Editing a nanobody against zebrafish UPF0538 protein C2orf76 homolog

The target was the UPF0538 protein C2orf76 homolog from Danio rerio: MMCDRAVLTVRLVRSFEHRNFKPLVFKDVNLDQTVDEFISFVKQDISVRAGLPPPFRKFDYDTLKIIHQAHGAKTNELVMSLEDDEKLILREGCRLRACGVANETELAFFKMTDYIKFKADPHSEW

The starting nanobody, numbered sequentially along its chain, was: EVQLLESGGGEVQPGGSLRLSCAASGFTISDYETSWYRQAPGKQREWVSTILKTGKTYYAESVKGRFTISRDNAKNTLYLQMSSLRAEDTAVYYCAKLGDGKGQKWPTRGKVYWGQGTLVTVKP

Backbone model:
């Protein structure tokens, strides 16, 4: 049964400020698993994946966000909107399909506290 | 217009507690991501804690377990309950409102609205 199994791109974001990211492709992903189950699977894959630089292996990624990437014309750029986090961040206890993940969905995988700090410029204007 | 007014700062002994308040006007506090930041003399402003629109909370490692962010939607007010205070917590504390992110994409950072700050001094 093939419509239950998806191909997902997971873009590891090691640093928002330095634009340190690596795309990973996962095939045959079961969309009826939970977000927590998928996160655990990705982190285990990262720990043993050949060719992945060490800074990407031991980082505490904890958050997945759906990226609305234009079709393949800019696949070598990461474009991530800062709006709609409440809709696009995958919720704990949710199943991937229920969170809006479908075949060919692209996801950013990052540490939430890094994203929070990056989004806000600490040197404000008024 | 958006305004944020912090209060509740003061002097406290190590191990003591304080509660900071941030009265918001010009927006509904539960509709936006809001945060506390702090700035010690001679240092850059640093992130302390955030509460999302959903109510989920996050903390800097240096304050986790000691500080609690919360909000009261009826009073349109953000709070930071600080306990087990240490000398290194001495700083001016700022309330911050993050914009909604419309039209902003990484690597562009979001617009932030700041309060004037309230001073917390933890005596040596």
């Amino acid at each position: 049964m093939m419509c239950d199994r998806a191909v997902l791109t997971v873009r590891l974001v090691r640093s928002f400020e330095h634009r340190n990211f690596k795309p990973l492709v996962f095939k045959d992903v079961n969309l009826d698993q939970t977000v927590d189950e998928f996160i655990s699977f990705v982190k285990q894959d990262i720990s043993v994946r050949a060719g992945l630089p060490p800074p990407f292996r031991k980082f505490d990624y904890d958050t997945l966000k759906i990226i609305h990437q234009a079709h393949g014309a800019k696949t070598n750029e990461l474009v991530m909107s800062l709006e709609d986090d409440e809709k696009l961040i995958l919720r704990e206890g949710c199943r991937l399909r229920a969170c809006g993940v479908a075949n060919e969905t692209e996801l950013a995988f990052f540490k939430m506290t890094d994203y929070i700090k990056f989004k806000a410029d600490p040197h404000s204007e008024w | 217009e958006v305004q944020l007014l912090e209060s509740g700062g003061g002097e406290v002994q190590p191990g003591g507690s304080l509660r900071l308040s941030c009265a918001a006007s010009g927006f509904t506090i539960s509709d936006y991501e809001t945060s506390w930041y702090r700035q010690a003399p001679g240092k850059q402003r640093e992130w302390v804690s955030t509460i999302l629109k959903t109510g989920k909370t996050y903390y800097a490692e240096s304050v986790k377990g000691r500080f609690t962010i919360s909000r009261d939607n009826a009073k349109n007010t953000l709070y930071l309950q600080m306990s087990s205070l240490r000398a290194e917590d001495t700083a001016v504390y700022y309330c911050a409102k993050l914009g909604d992110g419309k039209g902003q994409k990484w690597p562009t950072r979001g617009k932030v609205y700041w309060g004037q700050g309230t001073l917390v001094t933890v005596k040596p």

Every structure and binding outcome here was computed, and none was measured at the bench.

1. Lys53→Arg + Gly110→Leu left the binder's predicted hold tighter than at the start, and this mutant became the incumbent, the base for further edits. In CDR2, Arg53 kept the salt bridge to target Glu86 and also lay against it. In CDR3, Leu110 kept glycine's backbone hydrogen bond to target Lys119, added one to Asp121, and packed against Leu82 and Lys119. Either edit could have helped by burying more surface.

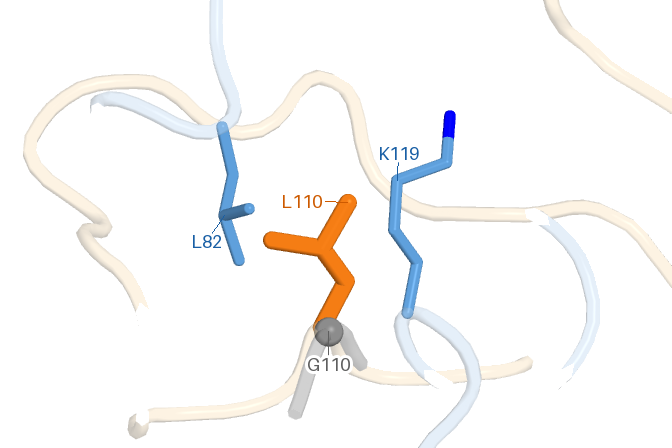
Gly110→Leu beside target Leu82 and Lys119, with the old residue gray, the new one orange and the target's residues blue. The close-ups each come from a single predicted structure, whose polar contacts are dashed; the description keeps to bonds found in a majority of the models.

2. The Arg109→Tyr + Leu110→Trp mutant was predicted to bind far less strongly than the incumbent. Arg109 had rested on target Phe118, Ala120, Asp121 and Pro122, whereas tyrosine found no lasting partner. Trp110 reached target Leu82, Glu83 and Pro122 but lost the backbone bond to Asp121, and the binder shifted. The rings may have been too bulky together.

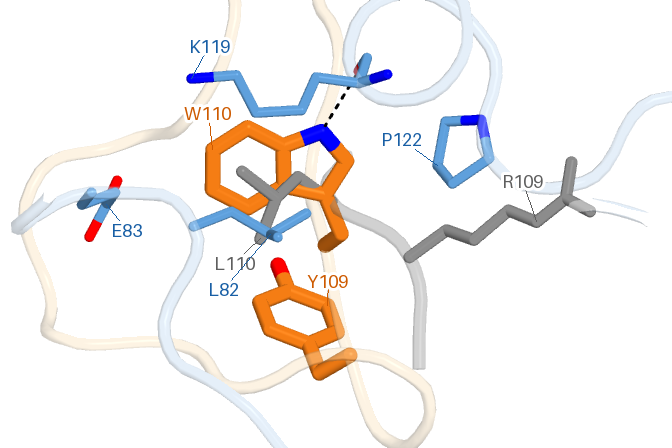
Arg109→Tyr + Leu110→Trp near target Leu82, Glu83, Lys119 and Pro122, with the old binder overlaid on the new pose.

3. Trp106→Val + Arg109→Gly was a loss for predicted binding. Trp106 had nestled among target Phe16, Arg19, Phe21, Leu78, Met80 and Phe118, a largely hydrophobic pocket. With the binder repositioned, valine met target Trp126 instead, and Gly109 only grazed the surface. Emptying the pocket plausibly hurt, though arginine's side chain vanished at the same time.

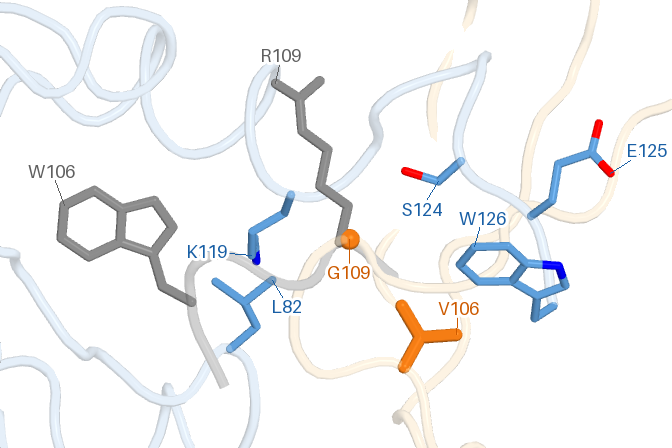
Trp106→Val + Arg109→Gly near target Leu82, Lys119, Ser124 and Trp126, with the old binder overlaid on the new pose.

4. Gln104→Val came out of the prediction as probably indistinguishable from the incumbent, which stayed. Both residues leaned on target Leu82 and hydrogen-bonded with it backbone to backbone, an interaction that needs no particular side chain.

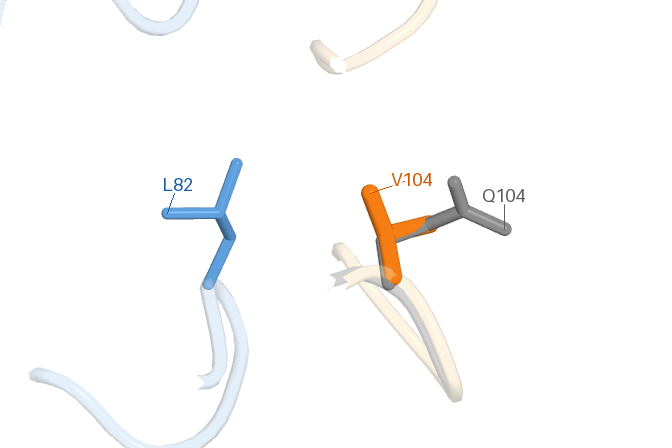
Gln104→Val beside target Leu82.

5. Applied to this binder, Gly101→Ser was predicted to be slightly beneficial, and it was carried forward. Glycine had merely brushed target Leu82 and Glu83, while serine settled against Leu82. That small added contact may explain the gain, although binder Lys56 lost its salt bridge to target Glu92.

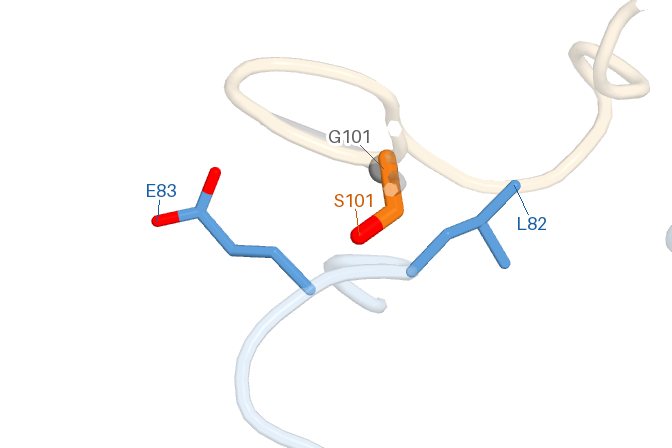
Gly101→Ser beside target Leu82 and Glu83.

6. Put simply, Ser101→Gly + Lys105→Leu made the modelled binder stick just as before, and the incumbent stood. Glycine gave up serine's contact with target Leu82, while Leu105 lay on target Val79 and Ser81 as lysine had. Binder Lys56 regained its bridge to target Glu92, perhaps offsetting a small loss.

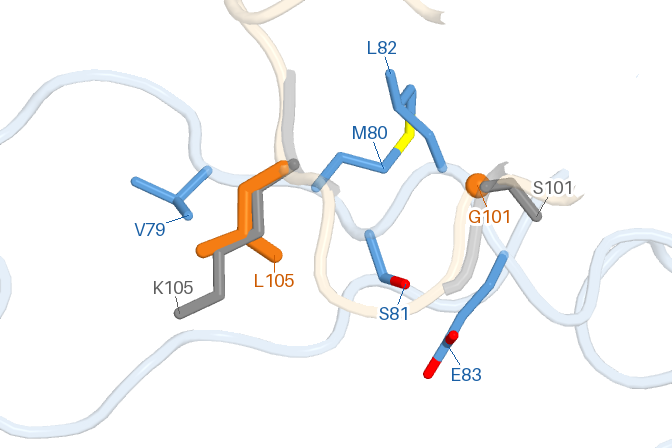
Ser101→Gly + Lys105→Leu along target Val79 through Glu83.

7. Tyr58→Trp left the predicted hold as it was, and was not kept. In CDR2, tyrosine had covered Met112, Thr113 and Ile116 on a target helix. Tryptophan retained Met112 and Ile116 but lost Thr113, so the larger ring found no new partner there.

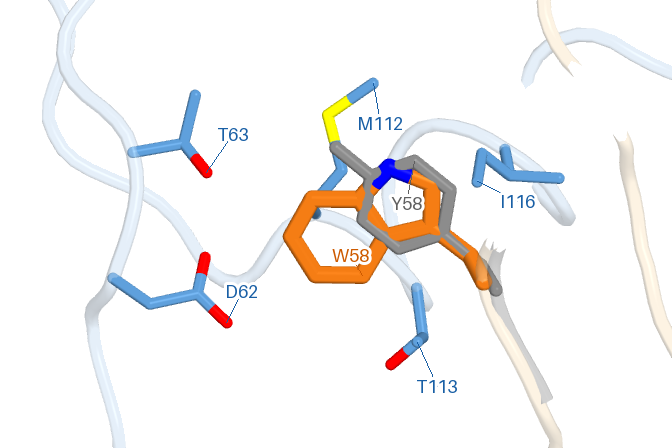
Tyr58→Trp near target Met112, Thr113 and Ile116.

8. The Lys105→Phe mutant was expected to bind about as strongly as the incumbent, and was set aside. Phenylalanine kept lysine's contacts with target Val79 and Ser81 and added Met80. Apparently this position neither needed a positive charge nor profited from more hydrophobic surface.

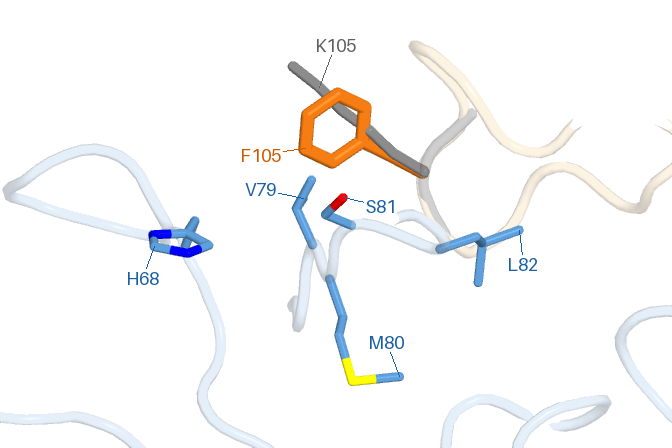
Lys105→Phe near target Val79, Met80 and Ser81.

9. Ser101→Ile was computed to be binding-neutral, so serine stayed. Isoleucine touched target Glu83 as well as the Leu82 that serine already reached. A small side chain seemed to collect whatever benefit was available, and a charged glutamate makes an indifferent partner for a hydrocarbon.

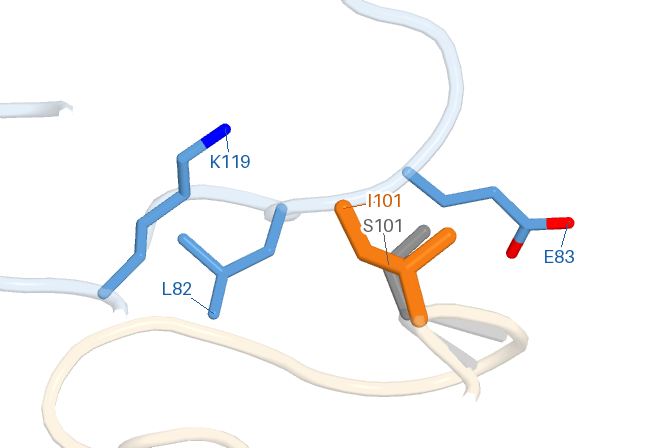
Ser101→Ile near target Leu82, Glu83 and Lys119.

10. Arg109→Pro was flagged in the prediction as probably looser than the incumbent. Arginine had formed a salt bridge with target Glu17 and hydrogen bonds to the backbone of Phe118 and Ala120. Proline, with neither a charge nor a hydrogen bond donor, simply rested on target Ala120, Asp121 and Pro122. Those polar links may have mattered in this incumbent, where the edit also cost binder Trp106 its hydrogen bond to target Phe16.

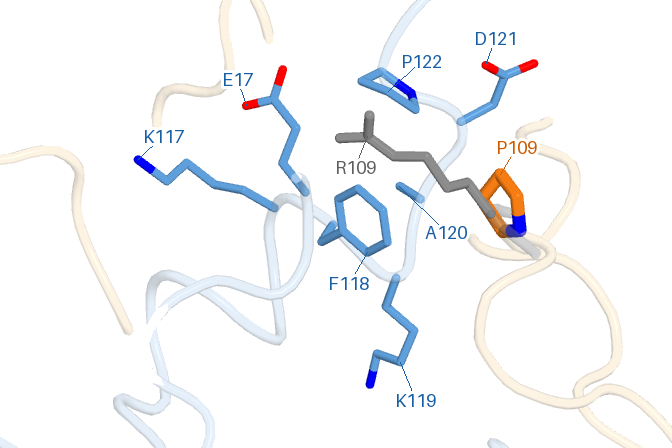
Arg109→Pro near target Glu17 and Lys117 through Pro122.

11. Applied to the incumbent, Ser101→Ile + Lys111→Arg was predicted to be neutral, and was not adopted. Position 101 traded target Leu82 for Glu83. Lys111 had skimmed target Ser124 and Glu125, whereas arginine lay against Trp126. Binder Arg45 meanwhile lost that same tryptophan, suggesting an even exchange.

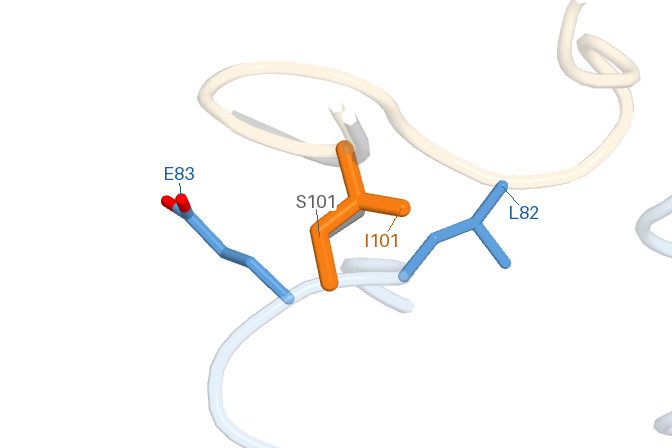
Ser101→Ile beside target Leu82 and Glu83.

12. Put simply, Thr50→Ile made the modelled binder stick less tightly. Both side chains touched target Ile116, so the local contact did not explain the result. Elsewhere, binder Tyr58 lost target Thr113 and binder Leu98 lost target Lys119, while the framework gained contacts with target Pro122 and His123. Extra bulk in CDR2 may have disturbed the fit against the helix.

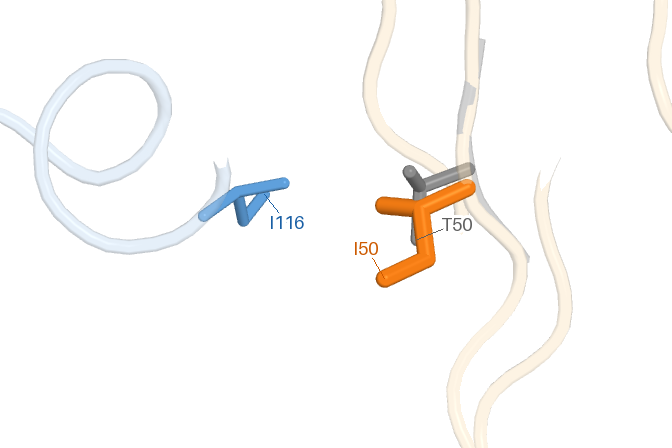
Thr50→Ile beside target Ile116.

13. Ser101→Gly + Lys102→Arg left the predicted hold looser than the incumbent's. Arg102 made a backbone hydrogen bond to target Glu83, which lysine had hardly reached, but glycine surrendered the packing against target Leu82. Binder Gln104 and Trp106 also stopped packing against target Leu82 and Met80, respectively, hinting that the loop sat less snugly.

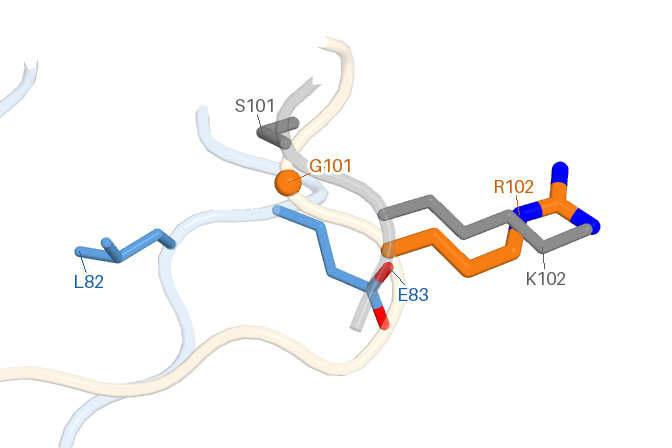
Ser101→Gly + Lys102→Arg beside target Leu82 and Glu83.

14. The Lys102→Arg + Lys105→Leu mutant was predicted to bind about as strongly as the incumbent, which remained. Arg102, like lysine, scarcely met target Glu83, and Leu105 preserved the contacts with target Val79 and Ser81. Neither edit found anything new to hold.

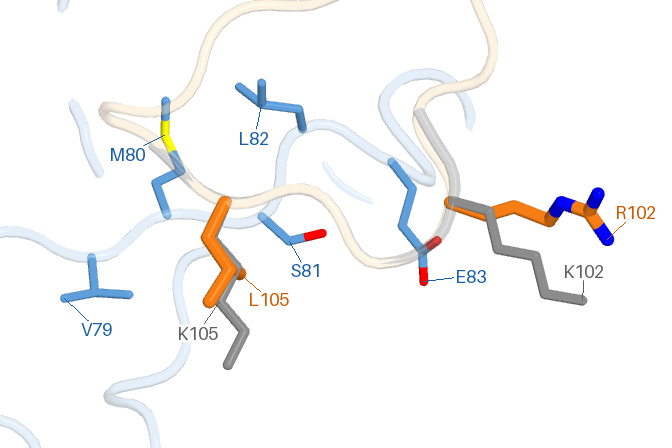
Lys102→Arg + Lys105→Leu along target Val79 through Glu83.

15. Gln104→Gly was binding-neutral in the prediction, and glutamine stayed. Removing the side chain ended its packing against target Leu82, yet the backbone hydrogen bond survived. Together with the valine mutant, this suggested that position 104 worked mainly through its backbone.

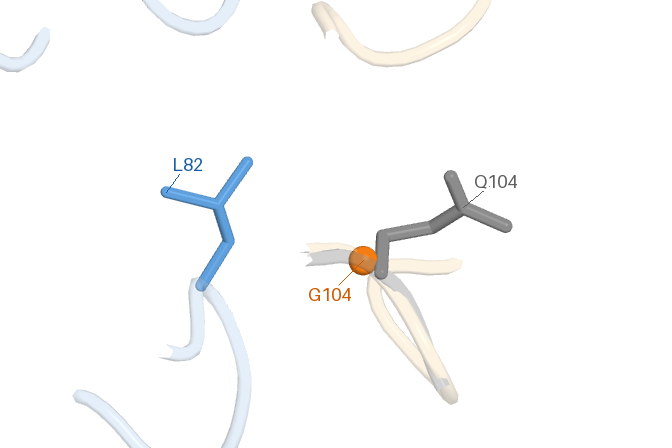
Gln104→Gly beside target Leu82.

16. Trp106→Tyr emerged from the prediction as probably tighter than the incumbent, and took its place. Tyrosine kept the packing against target Phe16, Phe21, Leu78, Met80 and Phe118, along with the hydrogen bonds to the backbone of Phe16 and Met80. It lost only the contact with target Arg19. The smaller ring may have fitted the pocket more comfortably, but the contacts alone did not explain the gain.

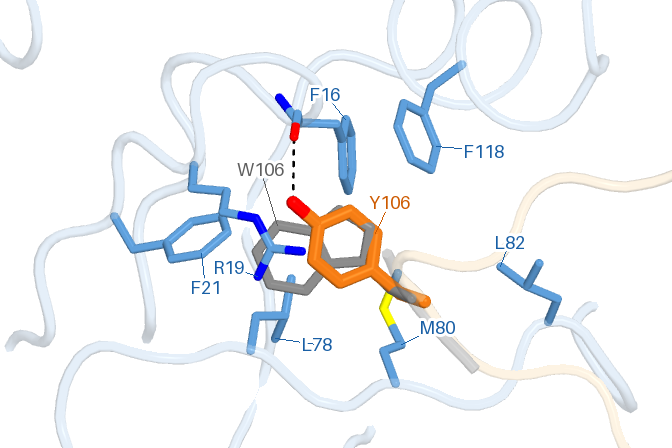
Trp106→Tyr among target Phe16, Arg19, Phe21, Leu78, Met80 and Phe118.

17. Applied to the new incumbent, Lys102→Arg + Arg109→Pro was predicted to be neutral, and was not retained. Arg102 made weaker contact with target Glu83 than lysine had. Proline lost the bridge to target Glu17 and sat against Lys119 and Asp121. The contacts left unclear why proline was tolerated here, with Tyr106 and Arg102 present, but the bridge evidently was not always essential.

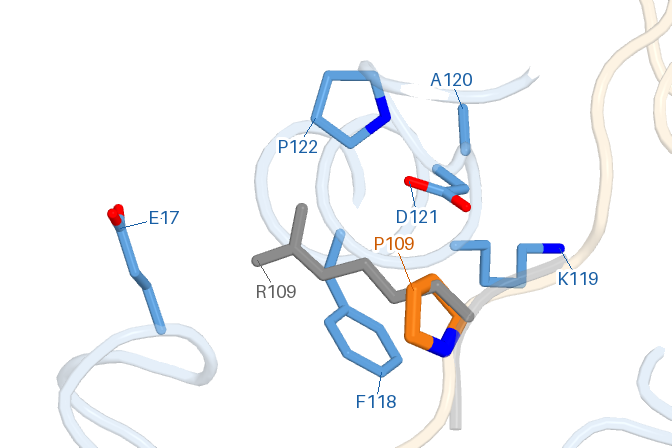
Arg109→Pro near target Glu17 and Phe118 through Pro122.

18. Put simply, Gln104→Lys made the modelled binder stick just as before, leaving the incumbent in place. Lysine reproduced glutamine's packing and backbone hydrogen bond with target Leu82, again consistent with a position that cared little about its side chain.

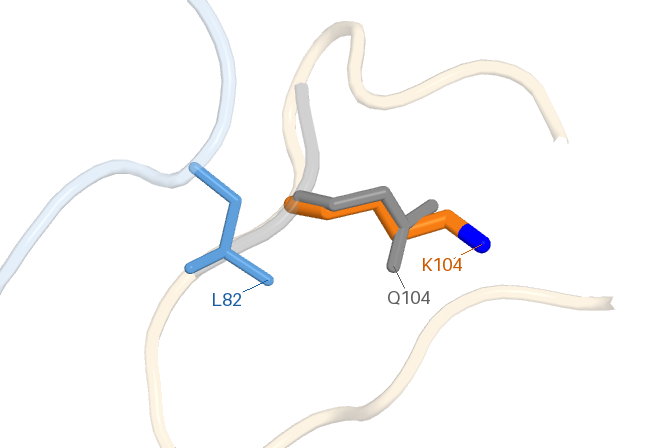
Gln104→Lys beside target Leu82.

19. Ser101→Gly + Arg109→Pro left the predicted hold looser than the incumbent's. Glycine exchanged packing against target Leu82 for a backbone hydrogen bond to Glu83. Proline lost the bridge to target Glu17 and made only glancing contacts, and binder Tyr58 and Leu98 let go of target Thr113 and Lys119, respectively. Weakening both parts of the loop together may have been more than it could absorb.

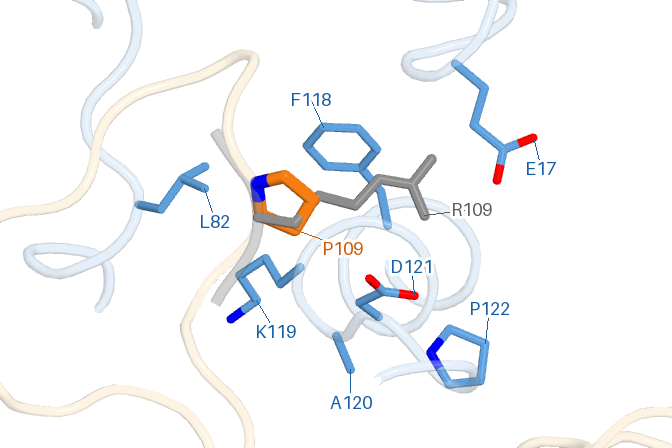
Arg109→Pro near target Glu17, Leu82 and Phe118 through Pro122.

The best design overall carried Lys53→Arg + Gly101→Ser + Trp106→Tyr + Gly110→Leu. It was predicted to bind far better than the start, with a confidently modelled interface, and its sequence was: EVQLLESGGGEVQPGGSLRLSCAASGFTISDYETSWYRQAPGKQREWVSTILRTGKTYYAESVKGRFTISRDNAKNTLYLQMSSLRAEDTAVYYCAKLGDSKGQKYPTRLKVYWGQGTLVTVKP

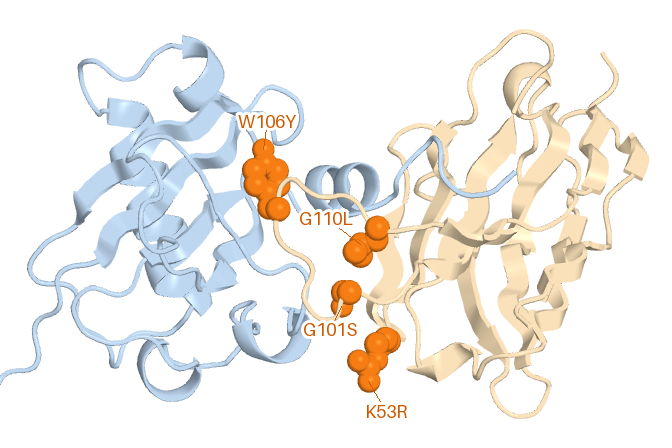
The whole final complex, with the target pale blue, the binder pale orange and the side chains that differ from the start as orange spheres.

What did this target want from a binder? The predictions favored an aromatic residue at CDR3 position 106, tyrosine over tryptophan, in the pocket lined by target Phe16, Phe21, Leu78, Met80 and Phe118. Around it, binder positions 104, 106 and 110 paired their backbones with the target's loops. Leu110 against target Leu82 and Lys119, and Arg53 against target Glu86, were favored as a pair. Serine at binder position 101 had a slight edge over glycine, with isoleucine doing about as well as serine. Arginine, reaching target Glu17, was the safest choice at 109. Binder Trp47, Thr50 and Tyr58 covered the target helix around Ile116, with threonine preferred to isoleucine at 50.

The predictions were indifferent to the substitutions tried at binder positions 58, 104 and 105. They argued against shrinking 106 and 109 together, usually against proline at 109, and most strongly against placing large aromatic rings at both 109 and 110.